Scientist: Which surface does this minibinder cover? The target is a putative phosphatase from Gynuella sunshinyii.

Target sequence: MTINTVLFDLDGTLVDSSIGFILAMNKTLADYDQCPMDDDSIRELISAGARTIIQRAWAEEISREQIEQIRDDYIREYQQYPERGASVYPGLPEWLNRARQHGIKLGVVTNKPECLAKPIIESLELSQYLDVLICPDHVKTVKPDPEGILLAINQLKSDPAQTLYCGDHSKDIAAAAAAGVRSLACGYGFYPREEDFHDWPADYHADNSEHAVNILTQLCNMSD

Starting binder: MSEEEEIAELKKELEEILKDSPGTREIFKKYLQDEYLKELLKKYTREEIIERFKELADNLFDS

Computed backbone of the complex, before any changes:
């Protein structure tokens, strides 16, 4: 059945937001006189969380209390500029414009708090394409619970059988399945690298964002 | 316990979780508003709300 509604996770799916995380983390490490971590090392650890990154960066053992203090300083640093260095993944800016021209309904369902998600969406001028934004602020239970996806479908007056959810983590695939919608696993995001995203029970798998664009174009029957 | 007392107790517990984390507290300040908590208490127990909040705070930035 043709897809006419596409919902995205934000970080690691629609938007590469890793630069903001990387810069905030390395600023925080510098404030504590620690060596910076290279960008790719931080990217691989995003899903493991800030506590893991801090522990890996420290030359000496640090107490749990010290880790929490450093994490809070990192959070304070990140929230000043969550949109810093963010970009829409290659191919998606053009695809979003074409999707709107074809009447495809578009939305974001993210576990990112609204106060952090909105600056990213606004700075990238994505608001013009998105018919709905669902953040933890708007639901009682976040992914892998289907509530956010179901809320988006209800607000868009869309049919689950014609809805696709795109995400870069196994919890995204679980949320889609529980919502009764098809899913696209995006292997170019921030999922734990110990996993093989091809093993996730998604309906489709994209190795990169250009591959995702091709799948989306086919599923939405977007003839030029 | 009255609804006002239940909300006050819930806020106290959430503030205790955040007492050493002002950066996290700033992100979640909307979640500490009485009207937001009142709506959550219609659907969830206090214990469920506390556990949800801990999970959100501990996994902040986990996509």
């Amino acid at each position: 059945m043709t897809i006419n509604t596409v919902l995205f996770d934000l970080d690691g799916t629609l938007v590469d937001s890793s630069i903001g995380f990387i810069l905030a983390m390395n600023k925080t490490l510098a404030d504590y006189d620690q060596c910076p971590m290279d960008d790719d090392s931080i990217r691989e650890l995003i899903s493991a969380g800030a506590r893991t990154i801090i522990q890996r960066a420290w030359a000496e053992e640090i107490s749990r209390e010290q880790i929490e203090q450093i994490r809070d300083d990192y959070i304070r640093e990140y929230q000043q500029y969550p949109e810093r260095g963010a970009s829409v993944y290659p191919g998606l800016p053009e695809w979003l414009n074409r999707a709107r021209q074809h009447g495809i309904k578009l939305g974001v369902v993210t576990n990112k708090p609204e106060c952090l998600a909105k600056p990213i969406i606004e700075s990238l001028e994505l608001s013009q394409y998105l018919d709905v934004l669902i953040c933890p602020d708007h639901v009682k239970t976040v992914k892998p619970d289907p509530e956010g996806i179901l809320l988006a479908i209800n607000q868009l007056k869309s049919d689950p059988a014609q809805t696709l959810y795109c995400g870069d983590h196994s919890k995204d695939i679980a949320a889609a399945a529980a919502a009764g919608v098809r899913s696209l696993a995006c292997g170019y995001g921030f999922y734990p690298r110990e996993e093989d995203f091809h093993d996730w029970p998604a309906d489709y798998h994209a190795d990169n964002s250009e591959h995702a664009v091709n799948i989306l174009t086919q599923l939405c029957n977007m003839s030029d | 316990m009255s609804e006002e007392e239940e909300i006050a107790e819930l806020k106290k517990e959430l503030e205790e979780i955040l007492k050493d984390s002002p950066g996290t507290r700033e992100i979640f300040k909307k979640y500490l508003q009485d009207e937001y908590l009142k709506e959550l208490l219609k659907k969830y127990t206090r214990e469920e709300i506390i556990e949800r909040f801990k999970e959100l705070a501990d996994n902040l930035f986990d996509s």

Colleague: It covers a hydrophobic patch formed by the target's Phe21, Tyr74, Ile75, Tyr78, Pro113 and Leu116, with charged residues around it and the stretch from Pro136 to Val142 alongside. The structures and the changes in binding are all computed, not measured.

Scientist: What happens when the binder's Tyr44 goes to Phe and Arg52 to Met?

Colleague: Predicted affinity is about the same. Tyr44, in a loop, gives up its hydrogen bond to the target's Thr141, and position 52, in helix 4, loses those to the backbone of the target's Pro136 and Val139. Both new side chains still lie against the target's Lys140, joined by the binder's Glu48, which may compensate. The starting design stays.

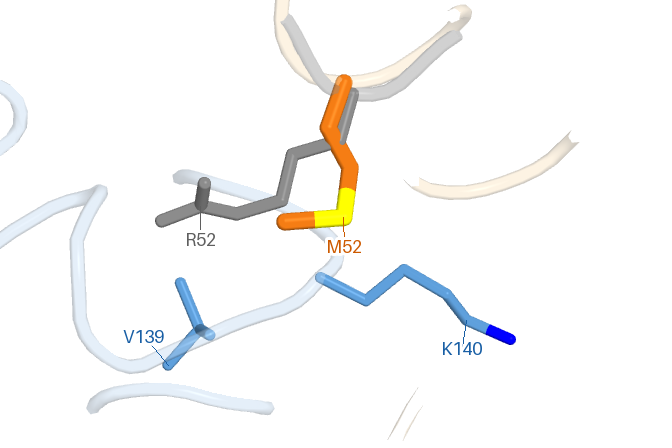
Arg52 to Met near the target's Val139 and Lys140, with the old binder laid onto the new pose; the old side chain is gray, the new one orange and the target's residues blue. In every panel, a dashed line is a polar contact in that particular model; the discussion ignores those that don't recur across predictions.

Scientist: And Ala57 to Ser?

Colleague: The calculation shows no real preference, so Ala stays. This helix 4 residue hydrogen-bonds to the target's Arg71 through its backbone, which Ser does equally well.

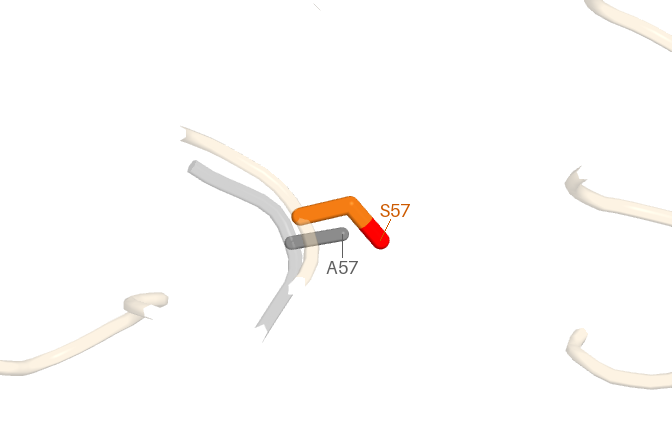
Ala57 to Ser, with no target residue close enough to be drawn.

Scientist: What about Asp62 to Ser?

Colleague: Predicted binding hardly moves. In the binder's terminal loop, Asp62 only grazes the target's Ser47 and Lys171, and Ser grazes just Ser47. There seems little to lose in this pose, and Asp is kept.

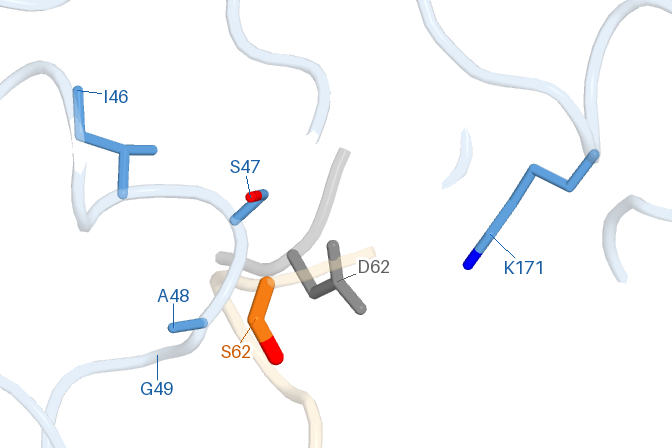
Asp62 to Ser beside the target's Ser47, Gly49 and Lys171.

Scientist: How does Thr24 to Pro with Ile27 to Tyr fare?

Colleague: That variant is predicted to bind more weakly and is dropped. Both positions are in helix 2, where Thr24's backbone bonds to the target's Asp72 and Ile27 rests on its Ile75, Gln79 and Pro113. The variant has no reliable pose. Proline lacks an amide hydrogen to donate, and tyrosine may be too bulky, but either could be responsible.

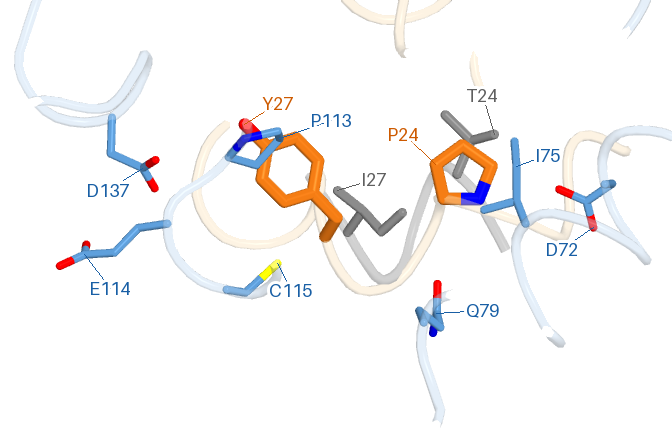
Thr24 to Pro and Ile27 to Tyr, laid onto the earlier pose near the target's Asp72, Ile75, Gln79 and Pro113.

Scientist: Suppose Tyr44 goes to Arg and Phe61 to Tyr?

Colleague: Predicted affinity is far lower, and the binder cannot be placed with confidence, so neither is kept. Phe61, in the terminal loop, normally nestles among the target's Phe21, Tyr74, Ile75, Tyr78 and Leu116, where a hydroxyl could be hard to accommodate. Arg44 would put a positive charge by the target's Lys140. These possible costs can't be separated.

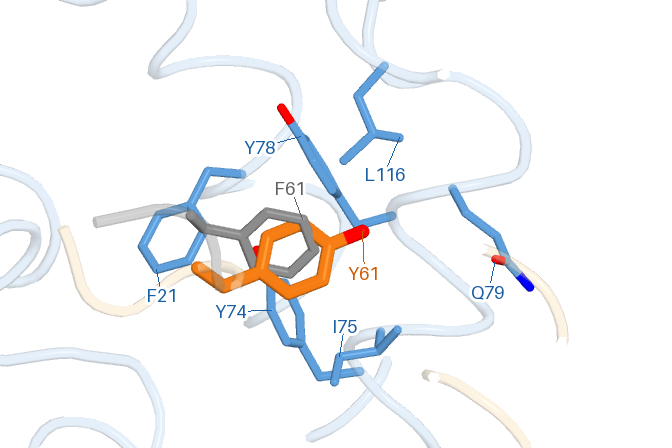
Phe61 to Tyr among the target's Phe21, Tyr74, Ile75, Tyr78 and Leu116.

Scientist: What does Thr24 to Leu do?

Colleague: It is predicted to bind more tightly and becomes the best design so far. Leu keeps the backbone hydrogen bond to the target's Asp72 and also reaches its Ile75, so the gain plausibly comes from covering more hydrophobic surface. The binder's Pro22 also settles against the target's Arg76.

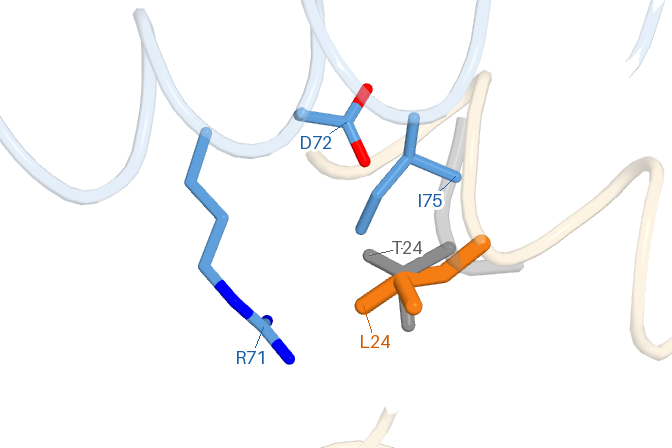
Thr24 to Leu beside the target's Arg71, Asp72 and Ile75.

Scientist: With Leu24 in place, what about Pro22 to Arg?

Colleague: The calculation disfavors it, and Pro stays. In helix 2, its packing against the target's Arg76 gives way to two positive charges close together, which probably repel. Leu24 also loses its bond to the target's Asp72, and Lys30 its salt bridge to Asp137. New hydrogen bonds from the binder's Ser21 and Tyr31 apparently don't compensate.

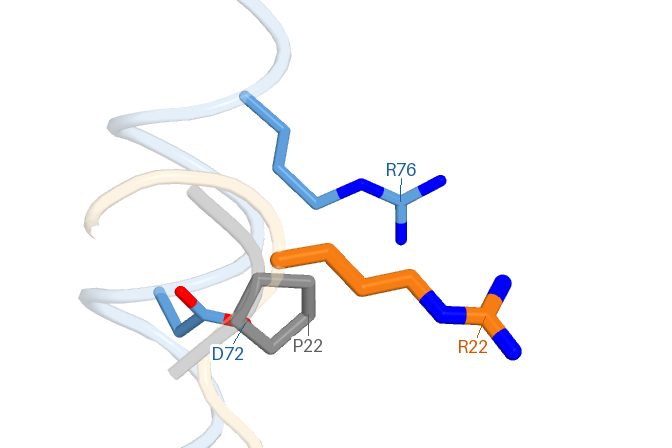
Pro22 to Arg near the target's Asp72 and Arg76.

Scientist: And Tyr44 to Ile?

Colleague: Predicted affinity falls, so Tyr is retained. In the best design so far, it lies along the target's Lys140 and hydrogen-bonds to that residue's backbone. Ile yields no dependable pose. Since Phe was tolerated in the variant with Met52, the flat ring may matter more than the hydroxyl.

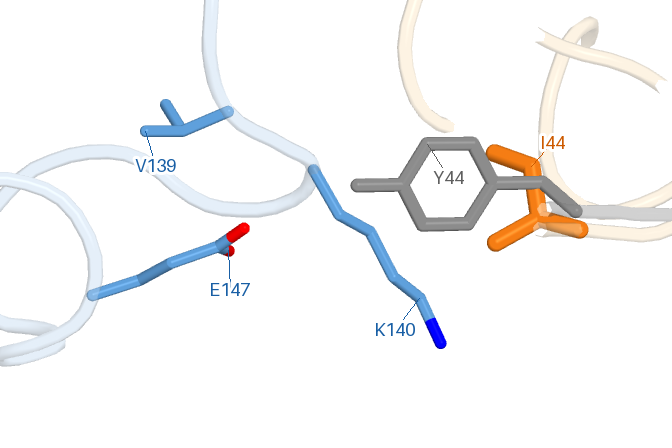
Tyr44 to Ile, laid onto the earlier pose near the target's Val139, Lys140 and Glu147.

Scientist: What comes of Lys30 to Ile with Phe61 to Tyr?

Colleague: The pair is predicted to bind more weakly and is set aside. Lys30, in helix 2, forms salt bridges with the target's Glu114 and Asp137, whereas Ile makes no lasting contact. Of the target residues around Phe61, Tyr keeps only Tyr78. Other contacts shift too, and either mutation could account for the decline.

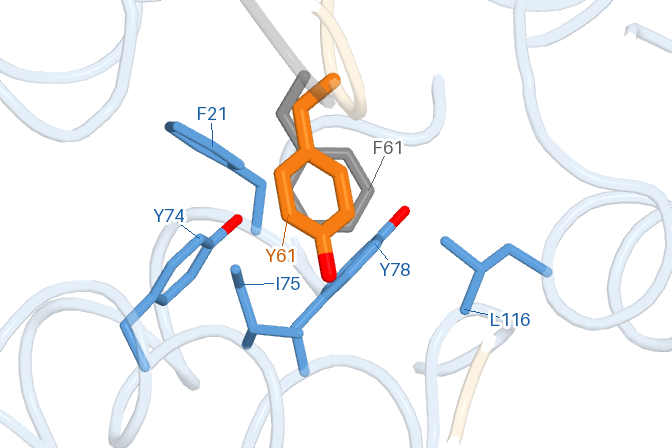
Phe61 to Tyr with the target's Phe21, Tyr74, Ile75, Tyr78 and Leu116.

Scientist: How about Leu56 to Gln?

Colleague: Predicted affinity is higher, making this the best design so far. From helix 4, Leu leans on the target's Pro136. Gln keeps that contact and adds a hydrogen bond to the proline's backbone, likely by donating to its carbonyl. Meanwhile, the binder's Arg52 trades a bond to the target's Lys140 backbone for one to Asp137's.

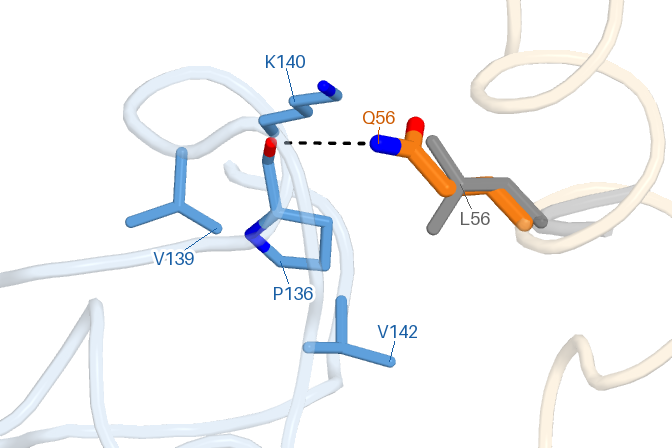
Leu56 to Gln near the target's Pro136, Val139, Lys140 and Val142.

Scientist: And Ser63 to Gln?

Colleague: The calculation rates them about equally, so Ser remains. The binder's last residue only brushes the target's His169 and Lys171, and the longer Gln merely adds a glancing contact with Ser47.

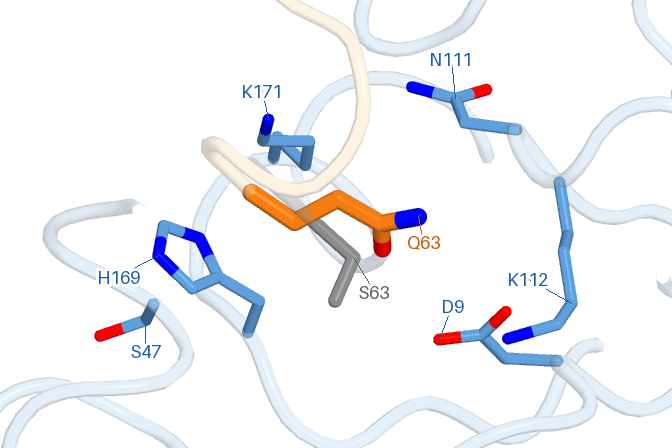
Ser63 to Gln near the target's Ser47, His169 and Lys171.

Scientist: What about Tyr36 to Lys together with Tyr44 to Phe?

Colleague: This variant is disfavored by the calculation and goes no further. Tyr36, in helix 3, hydrogen-bonds to the backbone of the target's Asp137, which Lys scarcely reaches. Phe44 lies against the target's Val139 and Lys140 but cannot make the tyrosine's hydrogen bond. Gln56 loses its bond as well, and new contacts from the binder's Tyr31 and Phe61 seem insufficient. Neither mutation can be singled out.

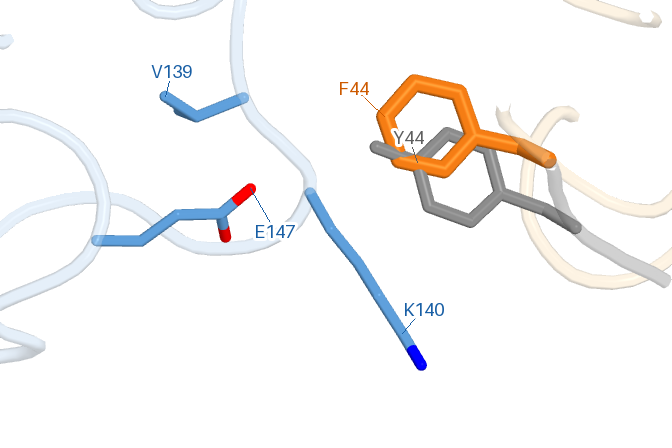
Tyr44 to Phe beside the target's Val139, Lys140 and Glu147.

Scientist: What happens with Ile27 to Val and Arg52 to Met?

Colleague: That variant is predicted to bind much more tightly, and both mutations enter the best design so far. The smaller Val keeps the target's Gln79, Pro113 and Leu116 while letting go of Ile75 and Cys115. Met still rests on the target's Lys140 but lacks the arginine's hydrogen bonds to the neighbouring backbone.

These losses don't explain the gain. Val might let helix 2 sit more comfortably, and Met removes a positive charge near Lys140. Met52 brought no gain in the earlier variant with Phe44, but neither mutation appears alone, so the credit stays with the pair.

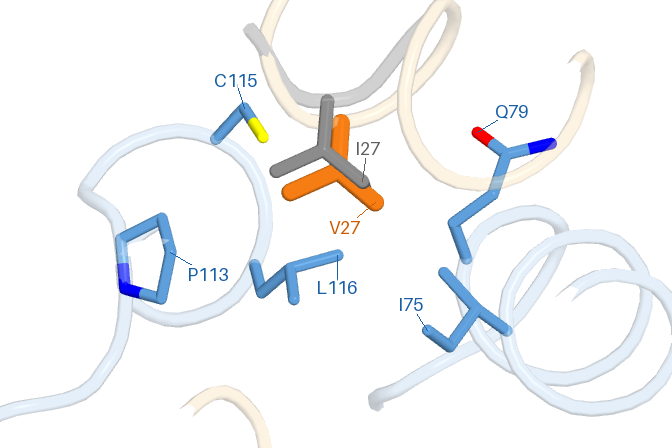
Ile27 to Val among the target's Ile75, Gln79, Pro113, Cys115 and Leu116.

Scientist: And Tyr36 to Lys by itself?

Colleague: Predicted affinity drops sharply, so Tyr stays. The hydrogen bond to the target's Asp137 backbone disappears, and Lys finds no stable partner despite the acidic residues nearby. A rigid ring probably positions a donor better than a flexible chain does.

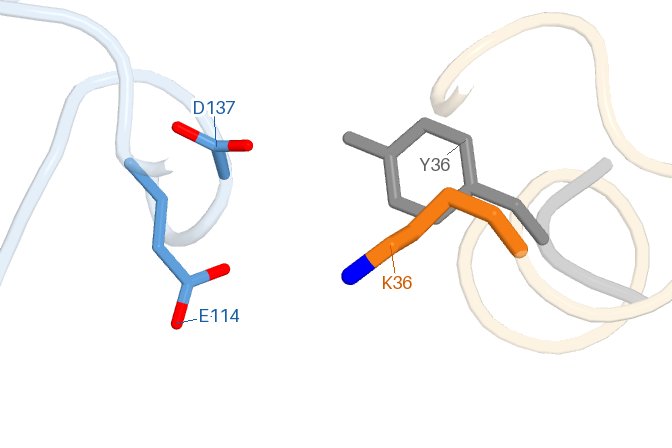
Tyr36 to Lys near the target's Glu114 and Asp137.

Scientist: What if Ser21 to Lys accompanies Tyr36 to Lys?

Colleague: The calculation strongly disfavors that combination, and it is not kept. Ser21, in a loop, only skims the target's Asp72, and the variant has no trustworthy pose. Lys36 alone could explain the result, so this says little about position 21.

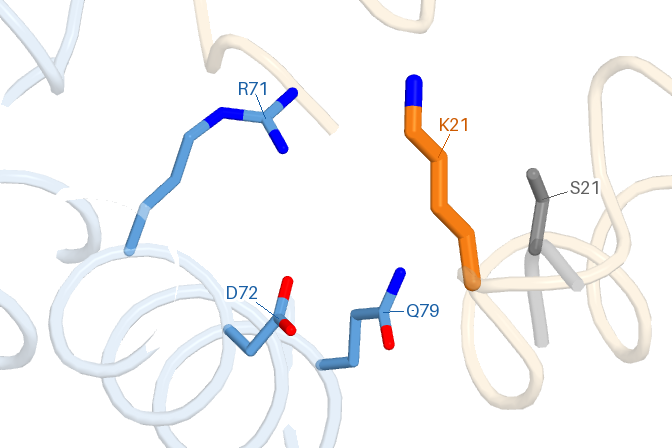
Ser21 to Lys near the target's Arg71, Asp72 and Gln79.

Scientist: Which design is best overall?

Colleague: The one carrying Thr24 to Leu, Ile27 to Val, Arg52 to Met and Leu56 to Gln. Its modelled interface is confident, and it is predicted to bind far more tightly than the start.

Final sequence: MSEEEEIAELKKELEEILKDSPGLREVFKKYLQDEYLKELLKKYTREEIIEMFKEQADNLFDS

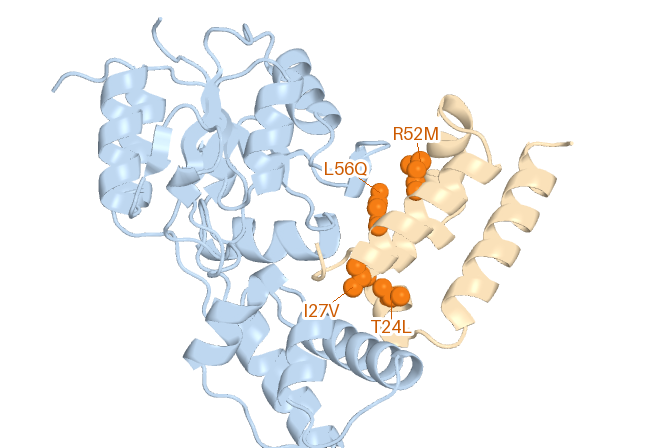
The final complex, with the target pale blue, the binder pale orange and the side chains that differ from the start as orange spheres.

Scientist: So what does this target want from a binder?

Colleague: The predictions favor hydrophobic side chains over the target's patch around Ile75 and Pro113: the binder's Leu24, Val27, Leu60 and Phe61. Around it they favor well-placed polar partners, with Lys30 meeting the target's Glu114 and Asp137, Tyr36 and Gln56 bonding to its backbone, and Asp58 pairing with its Arg51. Asp62 also forms salt bridges with the target's Arg51 and Arg71 in the final model, though replacing it made little difference at the start. Beside the target's Lys140, the favored arrangement is an aromatic ring at 44 with Glu48 and Met52, the last favored together with Val27.

The calculations argue against Arg at 22, Lys at 36 and Ile at 44. Pro24, Tyr27, Ile30, Arg44 and Tyr61 also deserve caution, though each appears only within a disfavored pair.